# Reading a nanobody interface on the sulfurtransferase TusA

TusA ends in a methionine, whose flexible, greasy side chain offers a binder something to gather around. The site studied here included that residue, a nearby strand glutamate, a proline-bearing loop, a glutamine-rich stretch and the N-terminal loop.

The target sequence: MSDIAHSPEIIDAMGQPCPMPLLMLKRALKKANAPRQYLLKSSDPHSEIDVTRYCQIQQLQCQPQKISENEFHYLIESM

The starting nanobody (VHH): QVQLQESGGGLVQAGGSLRLSCAASGNIISTYLTGWYRQAPGKEREFVAAINAFGKIRYADSVKGRFTISRDNAKNTVYLQMNSLKPEDTAVYYCASGVIAYWGQGTQVTVSS

Backbone model:
Amino acid sequence: MSDIAHSPEIIDAMGQPCPMPLLMLKRALKKANAPRQYLLKSSDPHSEIDVTRYCQIQQLQCQPQKISENEFHYLIESM
Amino acid sequence: QVQLQESGGGLVQAGGSLRLSCAASGNIISTYLTGWYRQAPGKEREFVAAINAFGKIRYADSVKGRFTISRDNAKNTVYLQMNSLKPEDTAVYYCASGVIAYWGQGTQVTVSS
Repeated sequence: MSDIAHSPEIIDAMGQPCPMPLLMLKRALKKANAPRQYLLKSSDPHSEIDVTRYCQIQQLQCQPQKISENEFHYLIESM
Repeated sequence: QVQLQESGGGLVQAGGSLRLSCAASGNIISTYLTGWYRQAPGKEREFVAAINAFGKIRYADSVKGRFTISRDNAKNTVYLQMNSLKPEDTAVYYCASGVIAYWGQGTQVTVSS
């Protein structure tokens, strides 16, 4: 039994222009030594192309969600 | 409800092989990442191997070249072929899906010298 929560690890890139949301995601993925879920938050609408394209190329599940005009979430399942 | 059941554990001599199975009671194997984890007495649980819905695979460094993970979506089952077993591989092996959201009960693997 682990105390690891079911909730994703939050990557808060609000207020960061592209390419920073993607760079923060890449940094988190590199640190992981086991599969994790991440919730990436971005306020830049251009982050969707960067993030979803990267996940597609890396063959990682990514569920984008627009919360508002200035808030975008990406639920990502790492390897 | 989703259930995961491990099987295939047992006692084996060093250098031997075992094949573990993880059977799911839902469509979880084809939808989410499924992984194998292990825990030896007195140690923290550690990642062993994973396969995601796309078929992408990752192994822990300690098992690369000796263990092979595979998946049969028709049987809703993930396998772990363990070759060249060492006493250090002795542990309870768990499968987990949905990135540790669903866990099995575990199967004991004991490797004797």

No binder here was made or assayed, and every structure and binding effect is a computed prediction. Residues are numbered sequentially along each chain, not by an antibody scheme. Swaps were always in the binder, and each step was compared with the parent sequence, the best design up to that point.

## The CDR3 and CDR2 loops

Step 1 made the swap A101S in CDR3, where alanine only grazed the target's H6. The variant ranked level with the parent sequence and was set aside. Serine brushed target A5 instead, and its hydroxyl apparently found no useful partner.

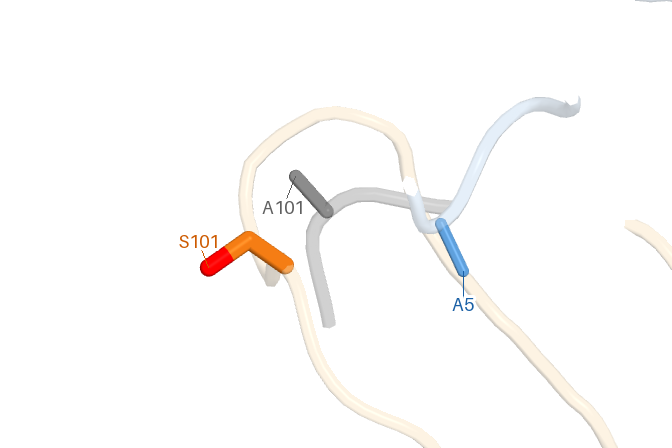
A101S near target A5, with the old binder laid onto the new pose, the old side chain gray, the new one orange and the target blue. Throughout, dashed lines are the polar contacts of just the one model drawn; the text follows the consensus of the predictions, so the two can differ.

In step 2, R58K replaced a CDR2 arginine that packed against target N33 and M79 and hydrogen-bonded to the M79 backbone. There was no predicted gain or loss. Lysine kept only the packing on M79, suggesting that arginine's other contacts added little in this setting.

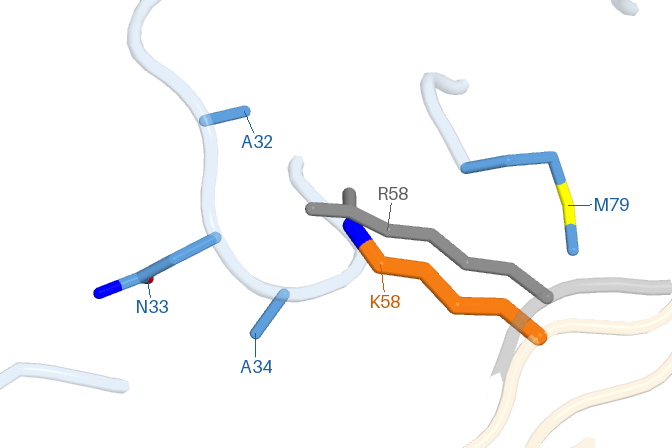
R58K beside target A32, N33, A34 and M79.

Step 3 tried A101L, again replacing the alanine that skimmed target H6. The ranking hardly moved. Leucine did pack against H6, a reminder that an added contact need not improve a design.

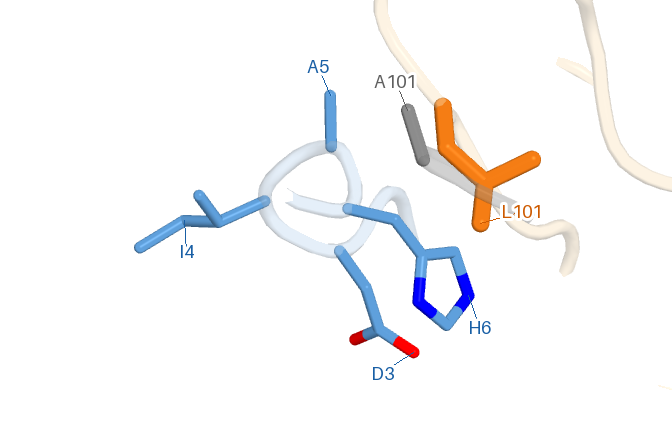
A101L beside target D3, I4, A5 and H6.

Step 4 combined F54Y/K56I/I100R. In CDR2, F54 had rested on target Q59, L60 and Q61, while K56 hydrogen-bonded to the backbone of target Q58 and leaned on M79. In CDR3, I100 had packed against target I4. The combination ranked worse, and the starting sequence remained the parent. No reliable pose emerged. Removing lysine's hydrogen bond or putting a charge beside a nonpolar residue could have hurt, but the swaps could not be separated.

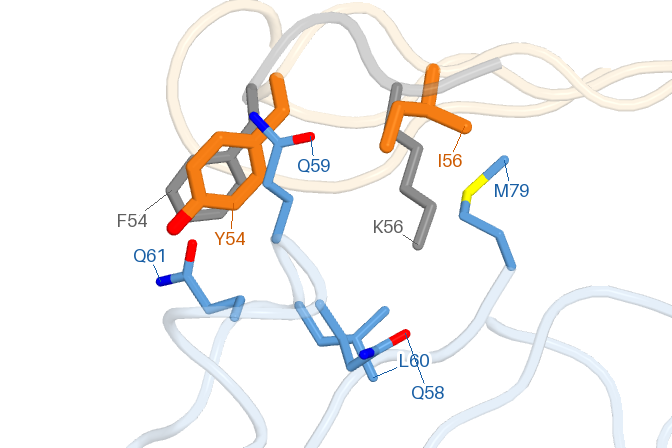
F54Y and K56I with target Q58, Q59, L60, Q61 and M79.

## The surface around target P35, E77 and M79

L33W, in step 5, changed a CDR1 leucine that lay against target P35 and M79 and made a backbone hydrogen bond to target E77. A large predicted loss followed. The variant could not be placed with confidence; plausibly, the broad, rigid indole did not fit where leucine had.

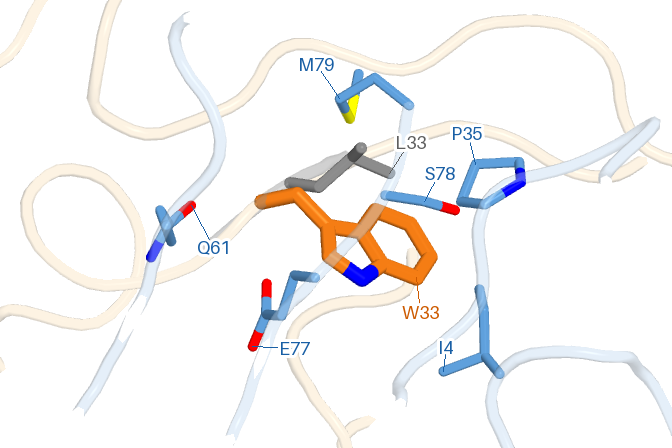
L33W among target I4, P35, Q61, E77, S78 and M79.

Step 6 introduced L33F/I57R/R58F. Besides that leucine, it replaced I57, which just reached target M79, and R58, which touched target N33 and M79. This variant ranked far lower and had no trustworthy pose. Another ring at binder position 33 was a natural suspect, though either CDR2 swap might have contributed.

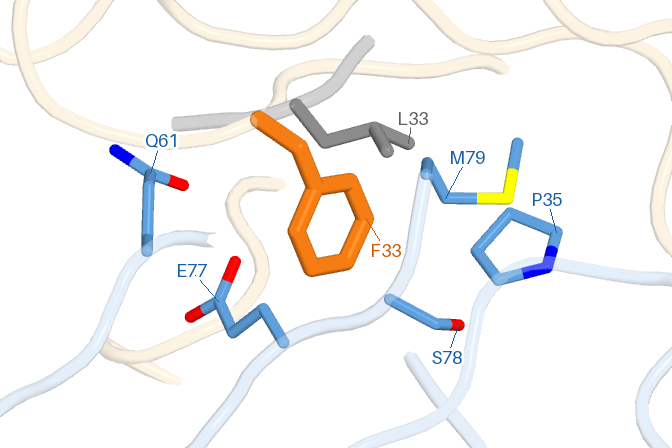
L33F among target P35, Q61, E77, S78 and M79.

The swaps in step 7 were Y32H/G98L/A101S. All the old residues made only glancing contact: Y32 in CDR1 with target Q61 and E77, G98 in CDR3 with E77, and A101 with target H6. The result was a large predicted gain, and this design became the parent sequence.

Binder H32 now packed against and hydrogen-bonded to E77, L98 covered target P35, R36 and E77, and S101 packed against and hydrogen-bonded to H6. Histidine can donate a hydrogen bond to a carboxylate, and leucine can fill space that glycine leaves empty. A101S had done little alone, which pointed toward the other two swaps, but neither was isolated.

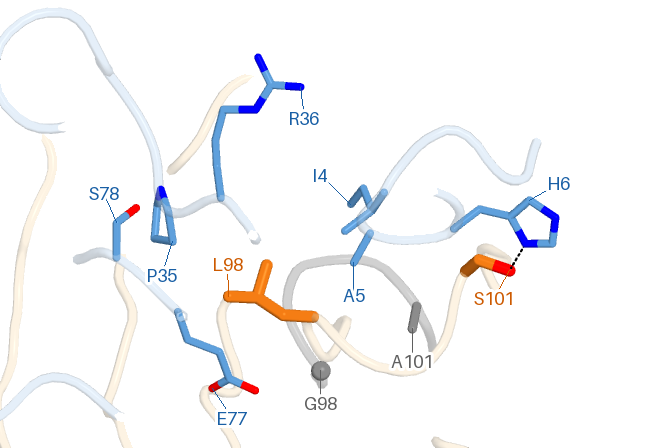
G98L and A101S with target I4, A5, H6, P35, R36, E77 and S78.

## The two chain ends of the target

Step 8 repeated R58K on the new parent, where the arginine packed on target M79 and hydrogen-bonded to the backbones of target N33 and M79. Once more the ranking was essentially unchanged. Lysine kept both kinds of contact with M79, and binder R45, in the framework, gained a salt bridge to target D3. Either long, basic side chain seemed adequate at position 58.

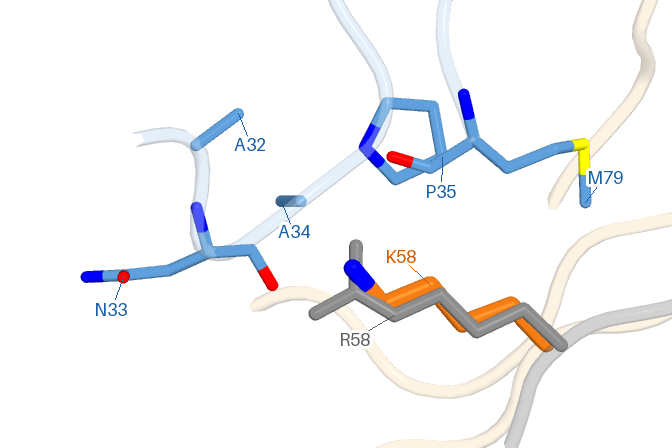
R58K with target A32, N33, A34, P35 and M79.

Step 9 tested S97P, at a CDR3 serine in faint contact with target I4 and A5. It ranked neither higher nor lower. Proline grazed target H6, binder A96 gained packing and a backbone hydrogen bond to H6, and binder L98 reached target Q37. The loop apparently accommodated the stiffer residue without profiting from it.

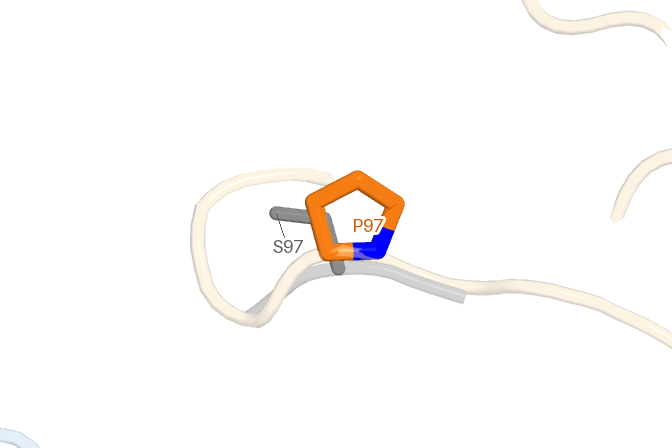
S97P, with no target residue close enough to be drawn.

R58S/L98R/S101R made up step 10. R58 had held target N33 and M79, L98 had covered target P35, R36 and E77, and S101 had bonded to target H6. The variant ranked about even with the step 7 design, which stayed the parent.

Binder S58 still packed on M79, while R98 only skimmed target Q37, L75 and E77. However, R101 formed a salt bridge with target D3, and binder V99 took up packing on target P35, R36 and Q37. These new contacts may have offset those given up.

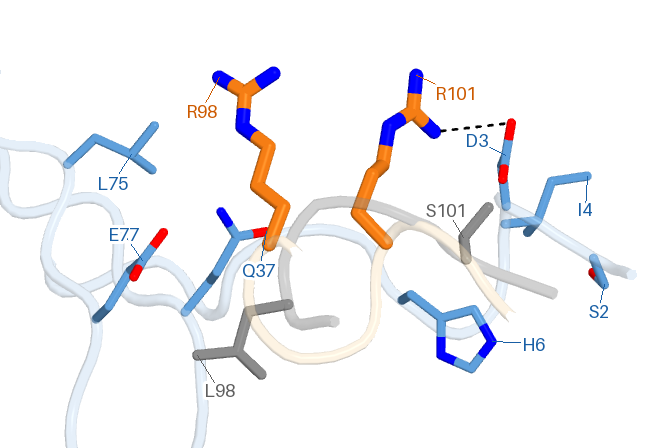
L98R and S101R with target D3, I4, H6, Q37, L75 and E77.

## CDR1 and CDR3 beside target E77

Step 11 made L98T alone, replacing the leucine that spanned target P35, R36 and E77. It ranked worse. Threonine packed on target I4, Q37 and E77 and hydrogen-bonded to E77, but no longer covered P35 or R36. Binder H32 lost its hydrogen bond and packing with E77, although binder L33 and Y37 picked up contacts. The shorter, polar side chain probably gave up useful coverage and disturbed its neighbor.

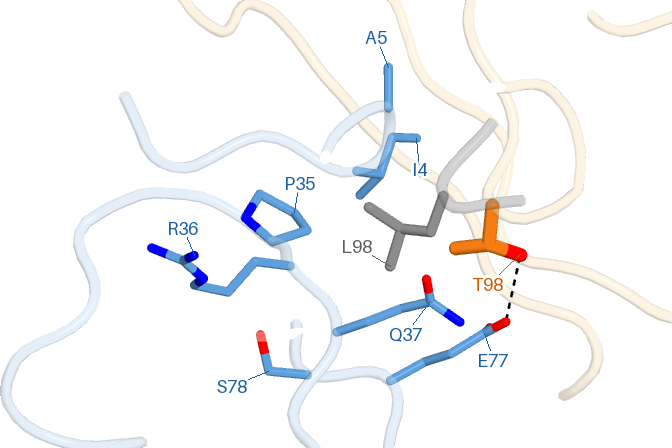
L98T among target I4, P35, R36, Q37 and E77.

In step 12, L33Y changed the leucine that sat on target P35 and M79 and bonded through its backbone to E77. The predicted loss was large. Tyrosine retained all those contacts, while binder H32 stopped packing on E77 and binder Y102 reached target I4. These shifts hardly explained so steep a drop. Still, every aromatic tried at position 33 had come with a large loss, which suggested a space poorly shaped for rings.

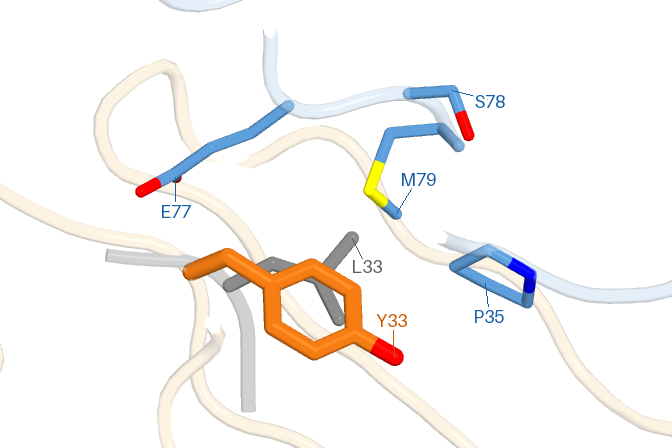
L33Y with target P35, E77, S78 and M79.

Step 13 tried L98Y at the leucine lying across target P35, R36 and E77. This design ranked lower than its parent. Tyrosine hydrogen-bonded to the P35 backbone and packed on target P35, R36 and Q37, but left E77, and binder H32 lost its packing there too. As with threonine, a new hydrogen bond seemed a poor exchange for the joint fit of L98 and H32.

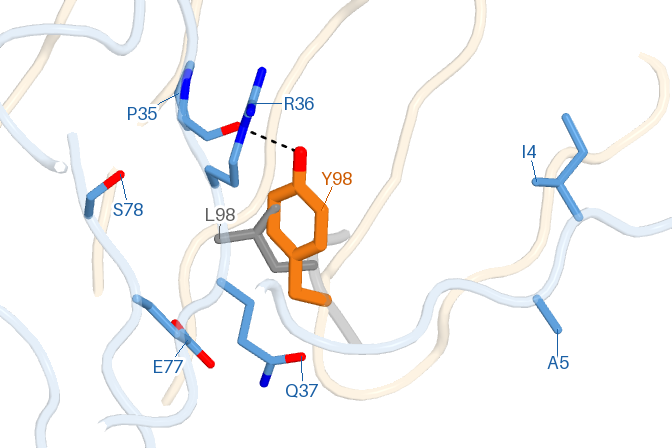
L98Y among target I4, P35, R36, Q37 and E77.

## The N-terminal loop and the glutamine-rich stretch

I100T, in step 14, replaced a CDR3 isoleucine that by now made only slight contact with target I4. The variant ranked higher and was carried forward as the parent sequence. Threonine itself merely brushed target A5 and H6, but binder S97 gained a backbone hydrogen bond to H6 and binder Y102 packed on I4. The benefit was probably indirect, with a smaller, more polar residue letting CDR3 settle against the target's N-terminal loop.

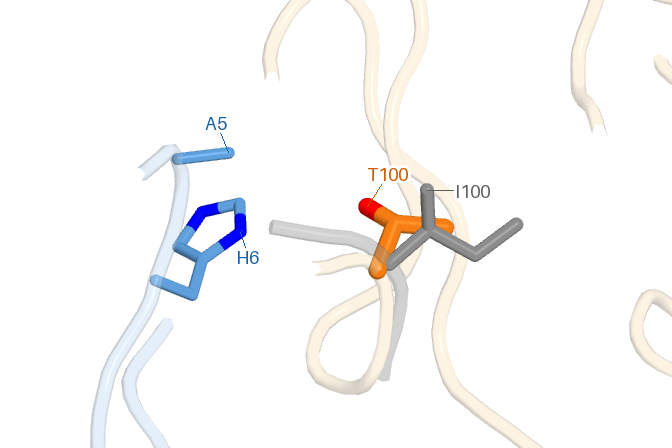
I100T beside target A5 and H6.

Step 15 made F54L, at the CDR2 ring resting on target Q59, L60 and Q61. The outcome was a predicted loss. Leucine touched the same residues, and binder A53, K56 and W103 gained contacts, but binder Y37, S97 and L98 all lost contacts with target H6. A flat ring may suit this stretch better, perhaps steadying the pose across the whole site.

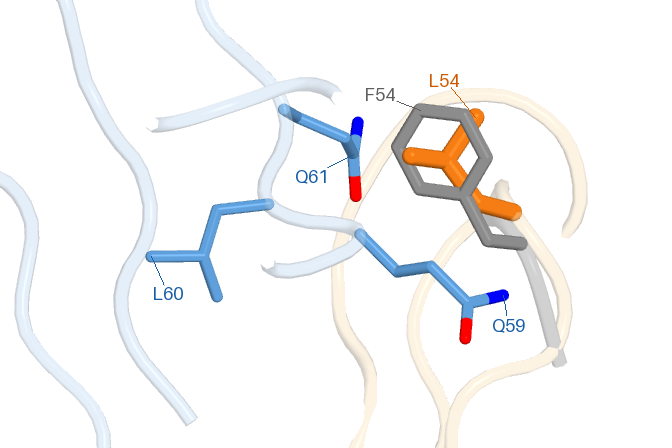
F54L against target Q59, L60 and Q61.

Step 16 joined F54Y/R58K/S101A. F54 had covered target Q59 to Q61, R58 had bonded to the backbones of target N33 and M79 while packing on M79, and S101 had made a backbone-to-backbone hydrogen bond with target A5. The ranking held steady, so the parent was retained. Tyrosine still packed on Q59 and L60, and lysine and alanine preserved their predecessors' contacts. The tolerance at position 101 made sense, since a backbone bond needs no serine hydroxyl.

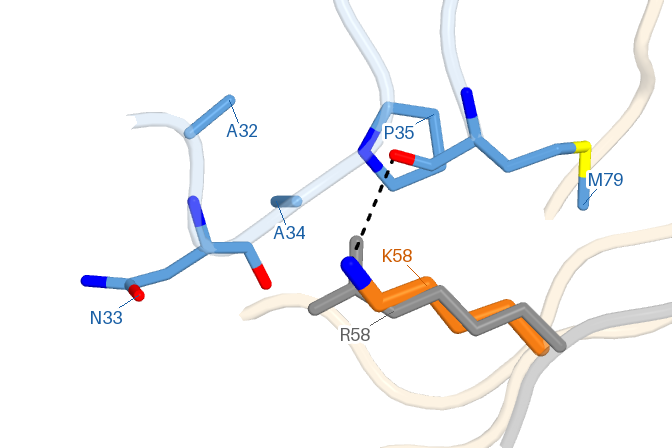
R58K with target A32, N33, A34, P35 and M79.

T31I/L98T/S101A followed in step 17. T31 in CDR1 had made a backbone hydrogen bond to target Q61, L98 had packed on target H6, P35, R36 and E77, and S101 had paired with the backbone of target A5. Together the swaps ranked worse.

Binder I31 kept the backbone bond, A101 only grazed A5, and T98 again shifted to target I4, Q37 and E77. Binder H32 lost packing on E77, L33 on P35 and Y37 on H6. The resemblance to step 11 made L98T the likeliest cause, without clearing the others.

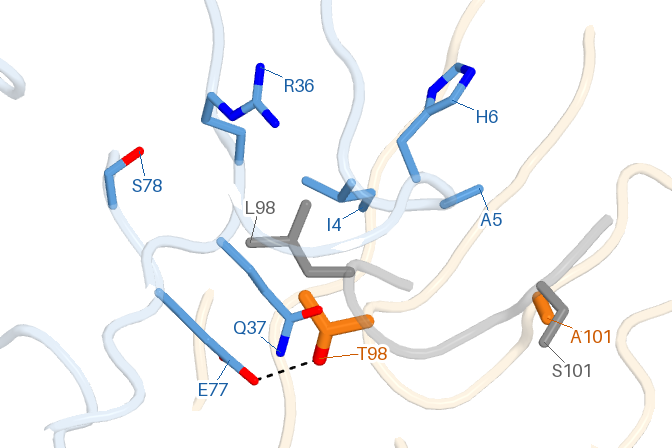
L98T and S101A with target I4, A5, H6, R36, Q37 and E77.

Step 18 added one methyl group with V99I, at a CDR3 valine in light contact with target Q37 and E77. It ranked below the parent. Isoleucine made the same faint contacts, while binder Y37 lost packing on target H6 and binder Y102 on target I4. The extra bulk may have nudged the binder away from the N-terminal loop.

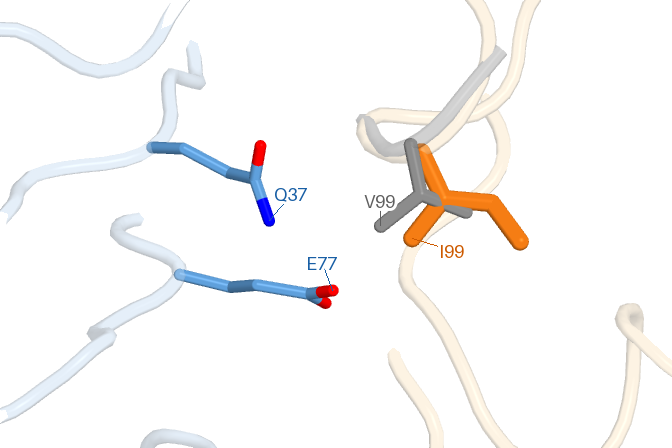
V99I beside target Q37 and E77.

Step 19 brought together R58F/L98E/S101F. R58 had held target N33 and M79, L98 had spanned target H6, P35, R36 and E77, and S101 had bonded to the backbone of target A5. The design ranked far worse, with no dependable pose. A glutamate beside E77 could have been repelled, and phenylalanine at position 58 could not make arginine's hydrogen bonds, but no single swap could be blamed.

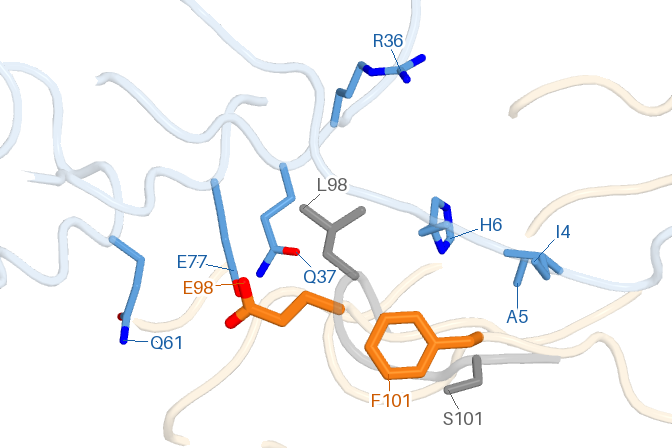
L98E and S101F, with the variant laid onto the earlier design's pose, near target I4, H6, R36, Q37 and E77.

## What TusA wants from a binder

The best design overall came from step 14 and carried Y32H/G98L/I100T/A101S. It ranked far better than the start, and its interface was predicted with moderate confidence.

Its sequence: QVQLQESGGGLVQAGGSLRLSCAASGNIISTHLTGWYRQAPGKEREFVAAINAFGKIRYADSVKGRFTISRDNAKNTVYLQMNSLKPEDTAVYYCASLVTSYWGQGTQVTVSS

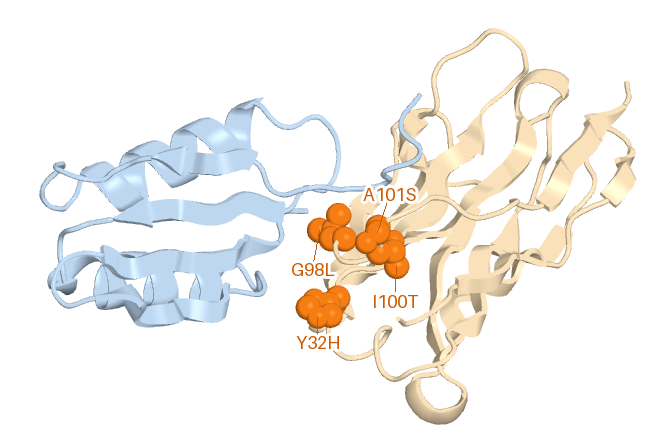
The final complex, with the target pale blue, the binder pale orange and the side chains that differ from the start as orange spheres.

At the center, the predictions favored leucine at binder position 33, against target P35 and M79, and leucine at 98, across target H6, P35, R36 and E77. Histidine at 32 supplied a hydrogen bond to E77, though its contribution was never tested alone.

In CDR2, phenylalanine was favored over leucine at 54, on target Q59 to Q61, and tyrosine was tolerated in one combination. Arginine and lysine served equally at 58, where they joined binder N52 and K56 around target M79. In CDR3, valine was preferred to isoleucine at 99, and threonine to isoleucine at 100. Position 101 was permissive, and in the best design it met the target's N-terminal loop through its backbone.

The predictions argued most strongly against aromatic rings at 33, and also against threonine or tyrosine at 98. Phenylalanine at 58 and glutamate at 98 remained suspect, having appeared only in combinations that ranked far lower. Swaps that loosened the neighbors' hold on target E77 or H6 tended to rank worse, even when they added hydrogen bonds of their own.